Engineer: The target is a YwqK family antitoxin from Campylobacterales: MLKKIVNVAMVLSVCLSIGYAKPLKECKSERDRLNGCVEQRYYDDDRRKLQVETPYKNGKINGVKKVYYESGQLSRETLFENGKANGIMKEYYESGQLSRETLFENGKTNGVVKSYYKSGQLEEEVTYENDKVNGVRKEYYESGKLKKEILYEYDRTITRKEYDESGKLIKSQQNK

The starting nanobody, numbered sequentially along its chain, is: EVQLVESGGGLVQAGGSLRLSCVASGITISNSYMAWYRQPPGNERDWVATILGSHPFYADSVKGRFTVSRDNAKNTLYLQMNSLEPEDTATYYCWDFLSEIWGQGTLVTVSS

Predicted structure:
């Protein structure tokens, strides 16, 4: 059986190719939430500015939940299965550039969280295991040069190294 | 029924400090994915800081000056803002991933 990482990739591909799937009807009742529907929330009373679109099946959030800026640009999309986030959540700047990717596994952060500058350059990577920071955190200058490298054991900082933009080590610390 | 209520905004001189609060009800905020956003006058809402589990993330413009934290006993998310600049003037919003609710916002005005 394929690993969770592969499942995340397949989920993203399915989301991008759903152009052939019929839109779910809007949720009007709990019966609809059992059979499959989307709940919509708007910025305005005239329902012209969609804010959140939440898919339901079997009475629980199930499918790709989408959140929008008031401009109509996509702000966030998250795959849910049986009421829990399970796959990649992507967040975007209003420009449409990716701002963060978070991997959820059965409602918990589990994997590398990546954050990006508005330029598209990688800003930060943080490794999670079951909602706790466990492993390496890296931060980068917008130039792409390493700024910080921090080792964690279950939310506890073990080592910290920091660099200036020329690449010079300016802080080195080891906690016991 | 989930609610988020921000408070602590106001007028402050440049170089000053404020602490914003976001009191949650209807959810338990420990280990939640929560964030602070801000909307400067006439501009779009920008991300400020996130707390994901125990780990904070910050926009580059606020690193070293702002600190996000939680008080689980009070079910409250905080944003400590130090060394405030006029460019920090905005309405600040709290957001919770699980509830997907925004607060109503609290206005921060930083005068030069």
């Amino acid at each position: 059986m394929l690993k969770k990482i592969v499942n995340v990739a397949m989920v993203l591909s399915v989301c991008l190719s759903i152009g052939y799937a019929k839109p779910l009807k809007e949720c009007k009742s709990e019966r609809d939430r059992l059979n499959g529907c989307v709940e919509q929330r708007y910025y305005d009373d005239d329902r012209r500015k969609l804010q959140v679109e939440t898919p339901y099946k079997n009475g629980k959030i199930n499918g790709v939940k989408k959140v929008y800026y008031e401009s109509g640009q996509l702000s966030r999309e998250t795959l849910f299965e049986n009421g829990k986030a399970n796959g990649i959540m992507k967040e975007y700047y209003e420009s449409g550039q990716l701002s963060r990717e978070t991997l959820f596994e059965n409602g918990k952060t589990n994997g590398v969280v990546k954050s990006y500058y508005k330029s598209g350059q990688l800003e930060e990577e943080v490794t999670y295991e079951n909602d706790k920071v466990n492993g390496v955190r890296k931060e980068y200058y917008e130039s792409g040069k390493l700024k910080k490298e921090i080792l964690y054991e279950y939310d506890r900082t073990i080592t910290r190294k920091e660099y200036d933009e020329s690449g010079k080590l300016i802080k080195s610390q080891q906690n016991k | 029924e989930v609610q988020l209520v921000e408070s602590g905004g106001g007028l402050v001189q440049a170089g000053g400090s404020l602490r914003l609060s976001c009191v949650a009800s209807g959810i338990t905020i420990s280990n939640s994915y929560m964030a602070w956003y801000r909307q400067p006058p006439g501009n779009e809402r920008d991300w400020v800081a996130t707390i994901l589990g125990s780990h904070p993330f910050y926009a580059d413009s606020v690193k070293g000056r702002f600190t996000v934290s939680r008080d689980n006993a009070k079910n409250t998310l905080y944003l400590q803002m130090n060394s405030l600049e006029p460019e920090d003037t905005a309405t600040y919003y709290c957001w919770d991933f699980l509830s997907e609710i925004w607060g109503q916002g609290t206005l921060v005005t930083v005068s030069s």

Analyst: All structures and binding effects here are a prediction model's presumably reasonable guesses, not measurements.

Engineer: The binder's Y33, in CDR1, rests against target M89 and hydrogen-bonds to E91 and R100. Should I prioritize Y33R?

Analyst: No, predicted binding falls sharply. No reliable docking arrangement emerges. Arginine might suit target E91, but it removes the ring and may repel R100.

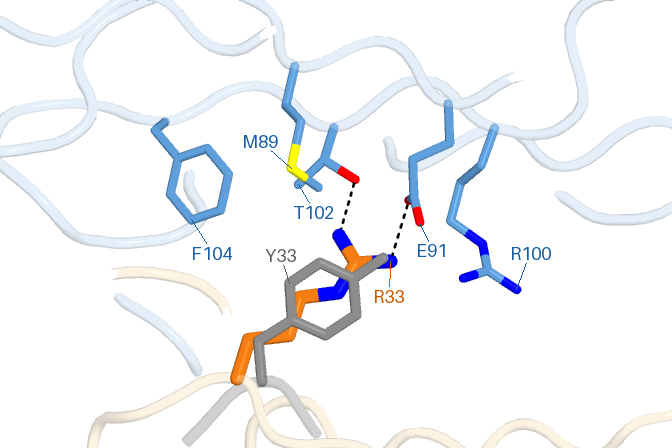
Y33R near target M89, E91 and R100, with the old side chain gray, the new one orange and target residues blue. Throughout, dashed lines are the polar contacts of just the one model drawn; the text follows the consensus of the predictions, so the two can differ.

Engineer: Does Y33W, putting a larger ring by those same target residues, make the binder less sticky?

Analyst: Yes, it is predicted to be less sticky. Tryptophan contacts target R76, M89 and E91 but loses tyrosine's hydrogen bonds, suggesting that the hydroxyl matters.

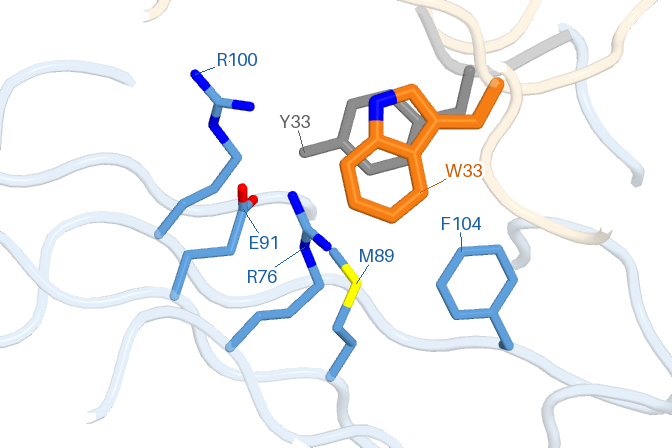
Y33W near target R76, M89, E91 and R100.

Engineer: What's the binding outcome of Y33D, placing an acid where tyrosine meets target E91 and R100?

Analyst: A large predicted reduction, with no dependable placement of the binder. Aspartate is probably too short to stand in for tyrosine and may repel target E91.

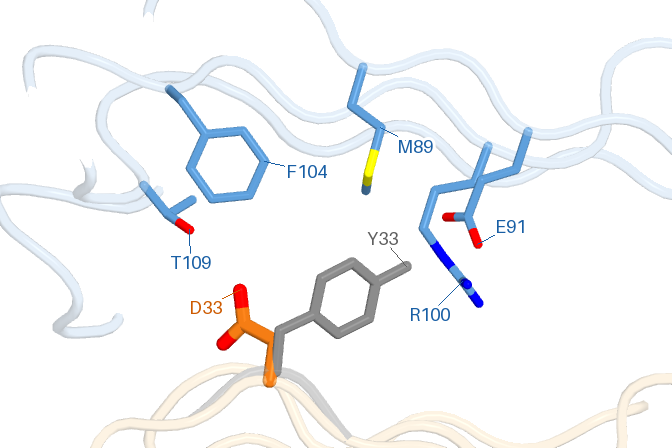
Y33D laid onto the earlier design's pose, near target M89, E91 and R100.

Engineer: In CDR3, E100 forms a salt bridge with target K65 and a backbone hydrogen bond to R41. Is E100W worth pursuing?

Analyst: No, it is expected to bind worse. Tryptophan lies against target K65 and V67, which apparently cannot repay the lost polar bonds.

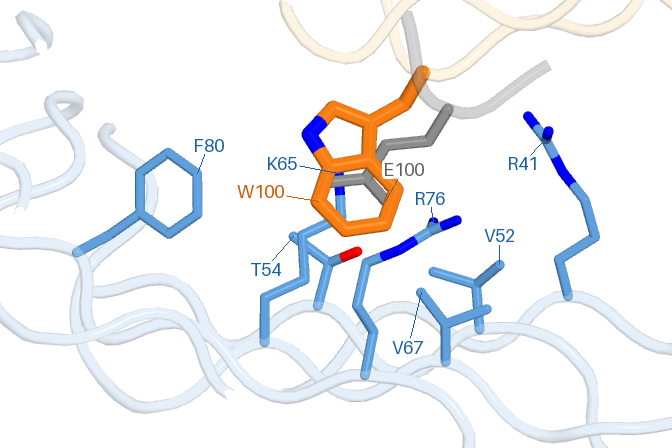
E100W near target R41, K65 and V67.

Engineer: F57, in CDR2, contacts target V113, E124, V126 and Y128. With F57W, would the complex be more or less stable?

Analyst: More stable, as modelled, so this becomes the working design. Tryptophan sits against target R100 and V113 and hydrogen-bonds to E124. A broad ring carrying a donor likely suits this partly greasy, partly charged patch.

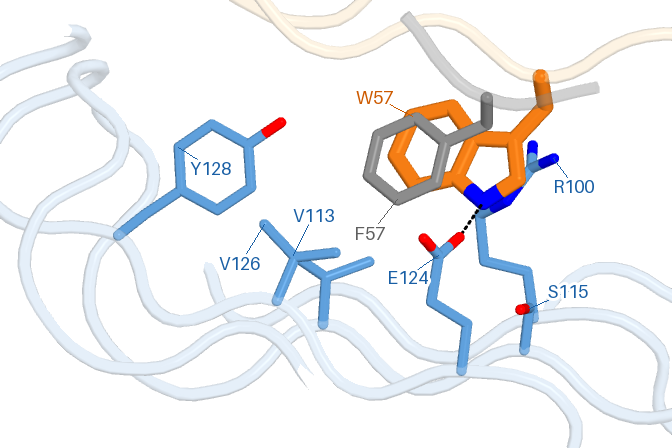
F57W near target R100, V113, E124 and Y128.

Engineer: L98, in CDR3, only grazes target K65. Does L98Q make a weaker binder?

Analyst: Stronger, in fact, by prediction, and it joins F57W in the working design. Glutamine finds no lasting partner, though the binder's W57 gains contact with target Y128. The contacts don't clearly explain the gain.

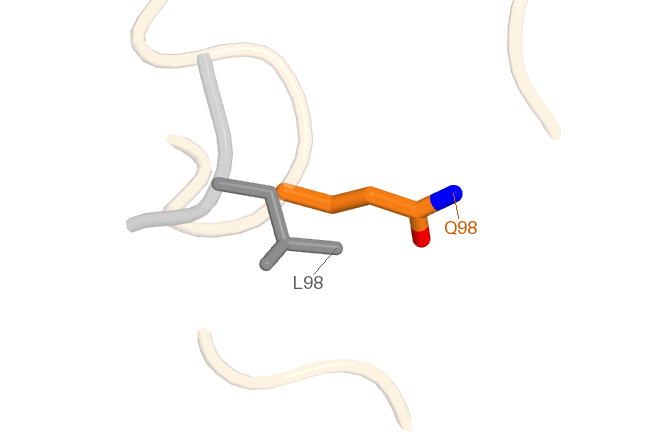
L98Q, with no target residue close enough to draw.

Engineer: W57 now touches target R100, V113 and Y128 and bonds to E124. Should I prioritize W57V?

Analyst: No, computed binding drops steeply. The binder's placement becomes uncertain, plausibly because valine can neither span that patch nor offer a side-chain hydrogen bond.

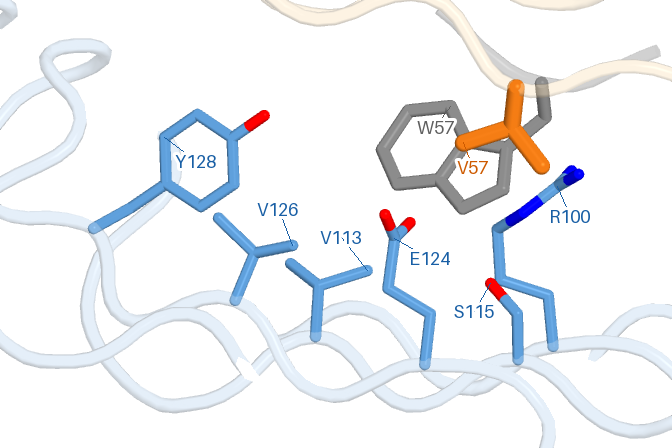
W57V near target R100, V113, E124 and Y128.

Engineer: W95, in CDR3, lies against target R76. Is the W95D variant less sticky?

Analyst: Yes, according to the prediction, even though aspartate forms a salt bridge with R76. An exposed charge pair may be worth less than a broad ring against arginine.

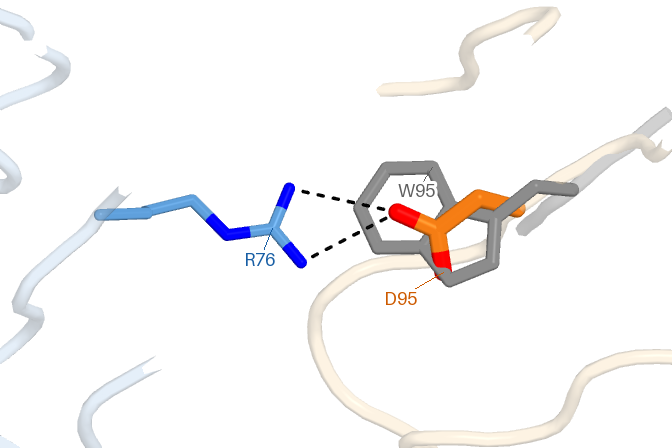
W95D beside target R76.

Engineer: T50, in CDR2, just brushes target R100. What does T50G do to binding?

Analyst: It brings a large predicted reduction. Glycine makes no persistent contact, and the binder's Y33 loses its hold on target M89 and E91. Threonine may brace its neighbours, whereas glycine loosens the backbone.

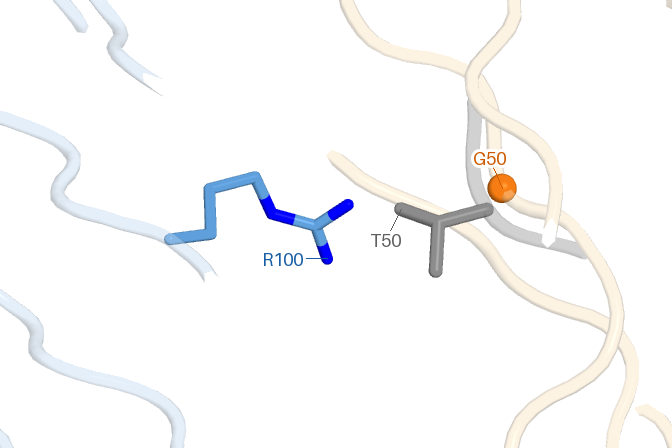
T50G beside target R100.

Engineer: L52, in CDR2, nestles against target T109 and Y128, with a backbone hydrogen bond to the latter. Is L52Y worth pursuing?

Analyst: No, it is predicted to bind far worse. No trustworthy arrangement appears; perhaps tyrosine is too bulky for the space leucine fills.

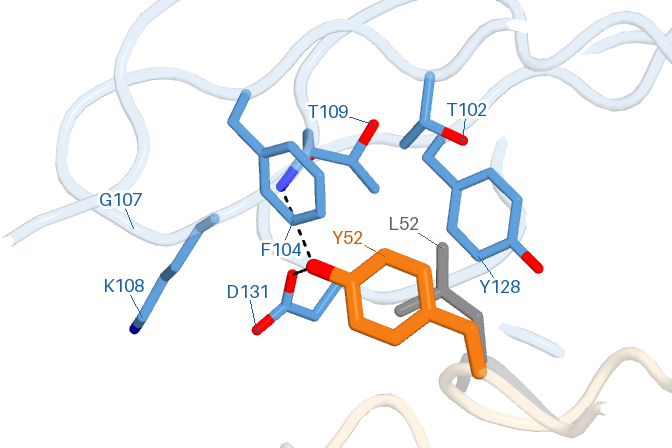
L52Y near target F104, T109, Y128 and D131.

Engineer: If W95Y changed the ring lying against target R76, would the complex be more or less stable?

Analyst: Much less stable, as modelled. Tyrosine hardly reaches R76, and the binder's F97 and W57 lose target F80 and Y128, respectively. Tryptophan's full breadth seems to help seat the interface.

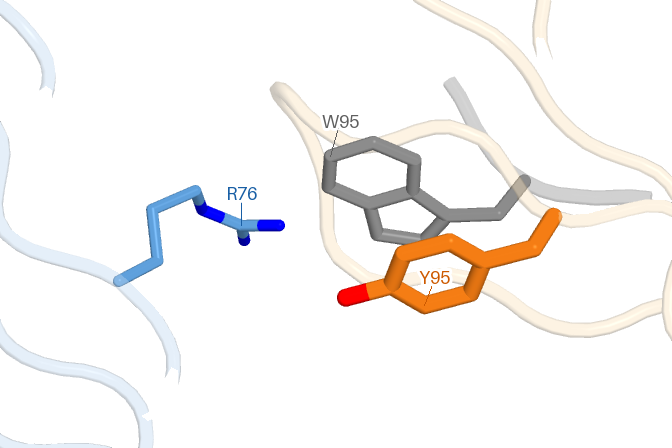
W95Y beside target R76.

Engineer: G53, in CDR2, skims target Y128 and D131. Does G53A weaken the binder?

Analyst: Yes, it is predicted to be weaker. Alanine adds only glancing contacts with target K132 and D155, while the binder's F97 loses target F80. Even a methyl may disturb the loop's fit.

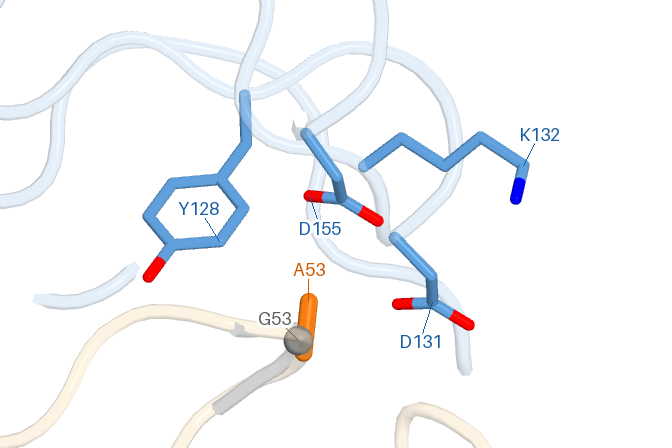
G53A near target Y128, D131, K132 and D155.

Engineer: F97, in CDR3, sits among target T78, F80, A85, M89 and F104. Should I prioritize F97S?

Analyst: No, expected binding falls. Serine merely grazes target K65, presumably leaving that largely hydrophobic patch uncovered.

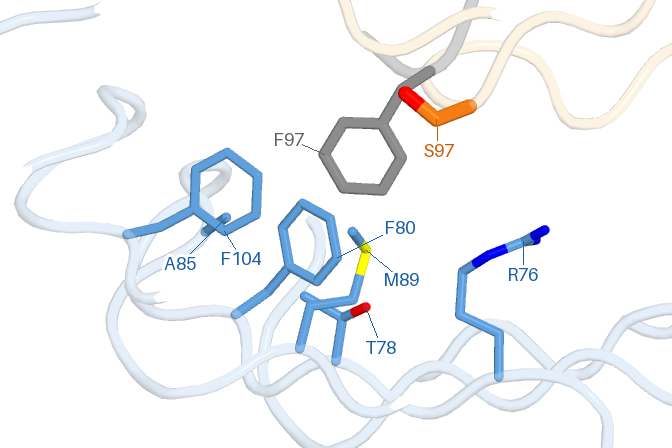
F97S near target T78, F80, A85, M89 and F104.

Engineer: E100 leans on target K65 and pairs with its charge. Does E100D make the binder less sticky?

Analyst: No, it is predicted to be stickier, and the working design takes this replacement. Aspartate keeps the salt bridge without the packing. Its shorter chain may cost less to hold still, but no new contact explains the gain.

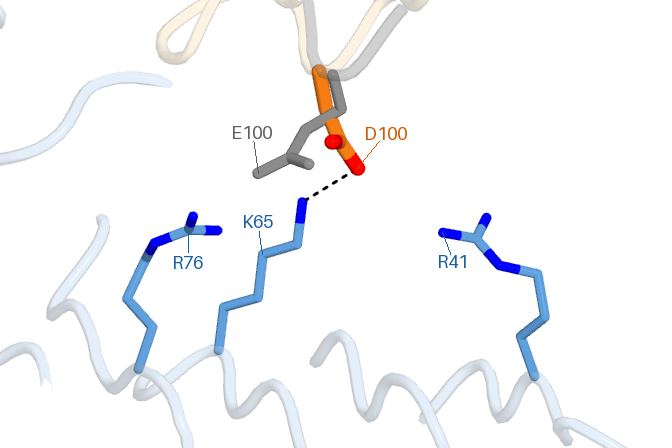
E100D near target R41, K65 and R76.

Engineer: Q98 now hydrogen-bonds to the backbone of target G83. What's the outcome of Q98W?

Analyst: A large reduction in computed binding. Tryptophan contacts target F80, A85, F104 and G107, but the G83 bond goes, and the binder's Y37, L52 and W57 lose target R76, T109 and Y128, respectively. The bulk probably shifts the binder.

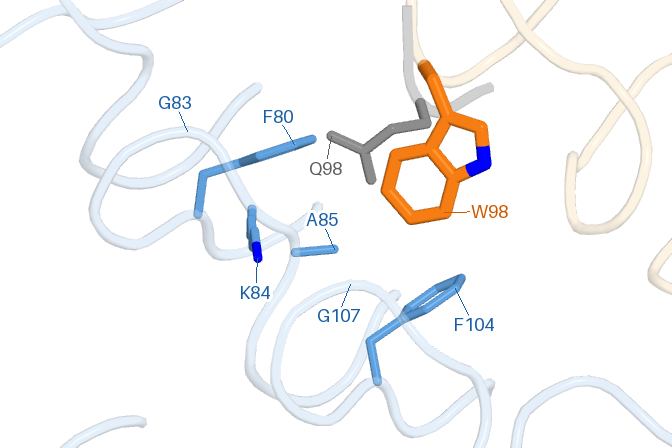
Q98W near target F80, G83, A85, F104 and G107.

Engineer: W57 still covers target R100, V113 and Y128 and bonds to E124. Is W57Y worth pursuing?

Analyst: No, it is modelled as binding worse. Tyrosine keeps target R100 and hydrogen-bonds to Y128, but gives up V113 and E124. Tryptophan's size and donor position seem to fit better.

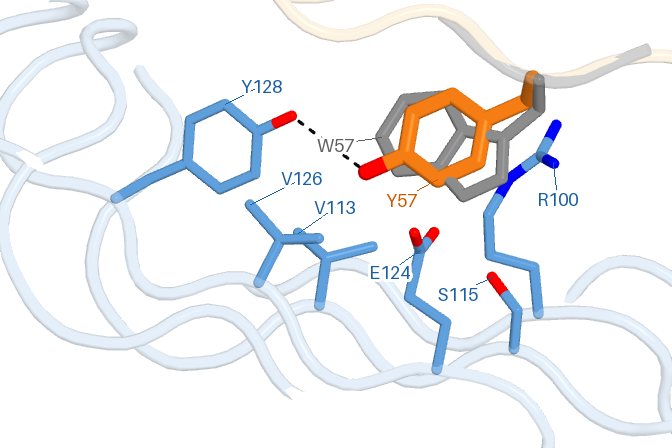
W57Y near target R100, V113, E124 and Y128.

Engineer: If F97L replaced the ring among target T78, F80, A85, M89 and F104, would the complex be more or less stable?

Analyst: About equally stable, by prediction, so the working design keeps F97. Leucine retains target M89 and F104, and the binder's Q98 gains hydrogen bonds to the target backbone at A85 and G107, which may compensate.

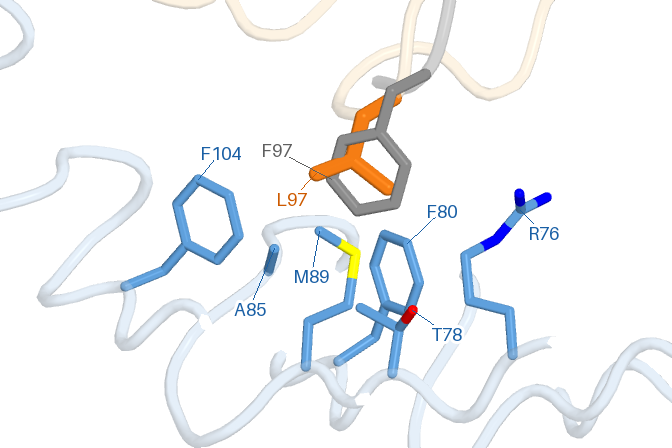
F97L near target F80, A85, M89 and F104.

Engineer: Which design is best overall?

Analyst: F57W/L98Q/E100D, predicted to bind far better than the start: EVQLVESGGGLVQAGGSLRLSCVASGITISNSYMAWYRQPPGNERDWVATILGSHPWYADSVKGRFTVSRDNAKNTLYLQMNSLEPEDTATYYCWDFQSDIWGQGTLVTVSS

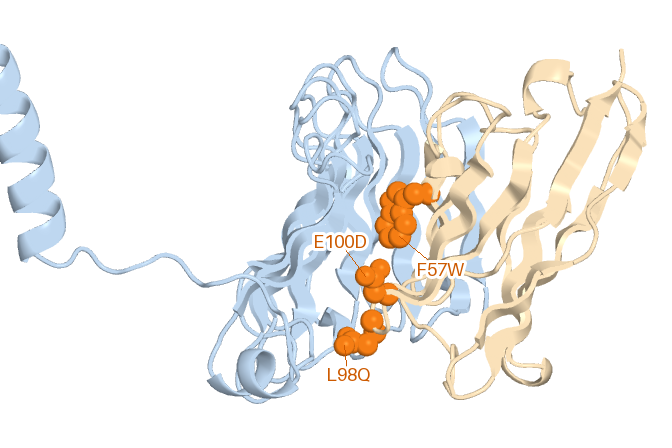
The final complex, with the target pale blue, the binder pale orange and the F57W/L98Q/E100D side chains as orange spheres.

Engineer: What does this target want from a binder?

Analyst: The predictions favor particular rings against its strands: tyrosine at binder position 33, bonding to target E91 and R100; tryptophan at 57, covering V113 and bonding to E124; and tryptophan at 95, against R76. Position 97 suits phenylalanine or leucine over target M89 and F104, while 100 suits an acid, preferably aspartate, facing K65.

Around these, the predictions favor keeping the binder's T50, L52 and G53, with glutamine at 98. They disfavor charge at 33, smaller side chains at 57 or 95, glycine at 50, serine at 97, and added bulk at 52, 53, 98 or 100, even where that bulk makes new contacts.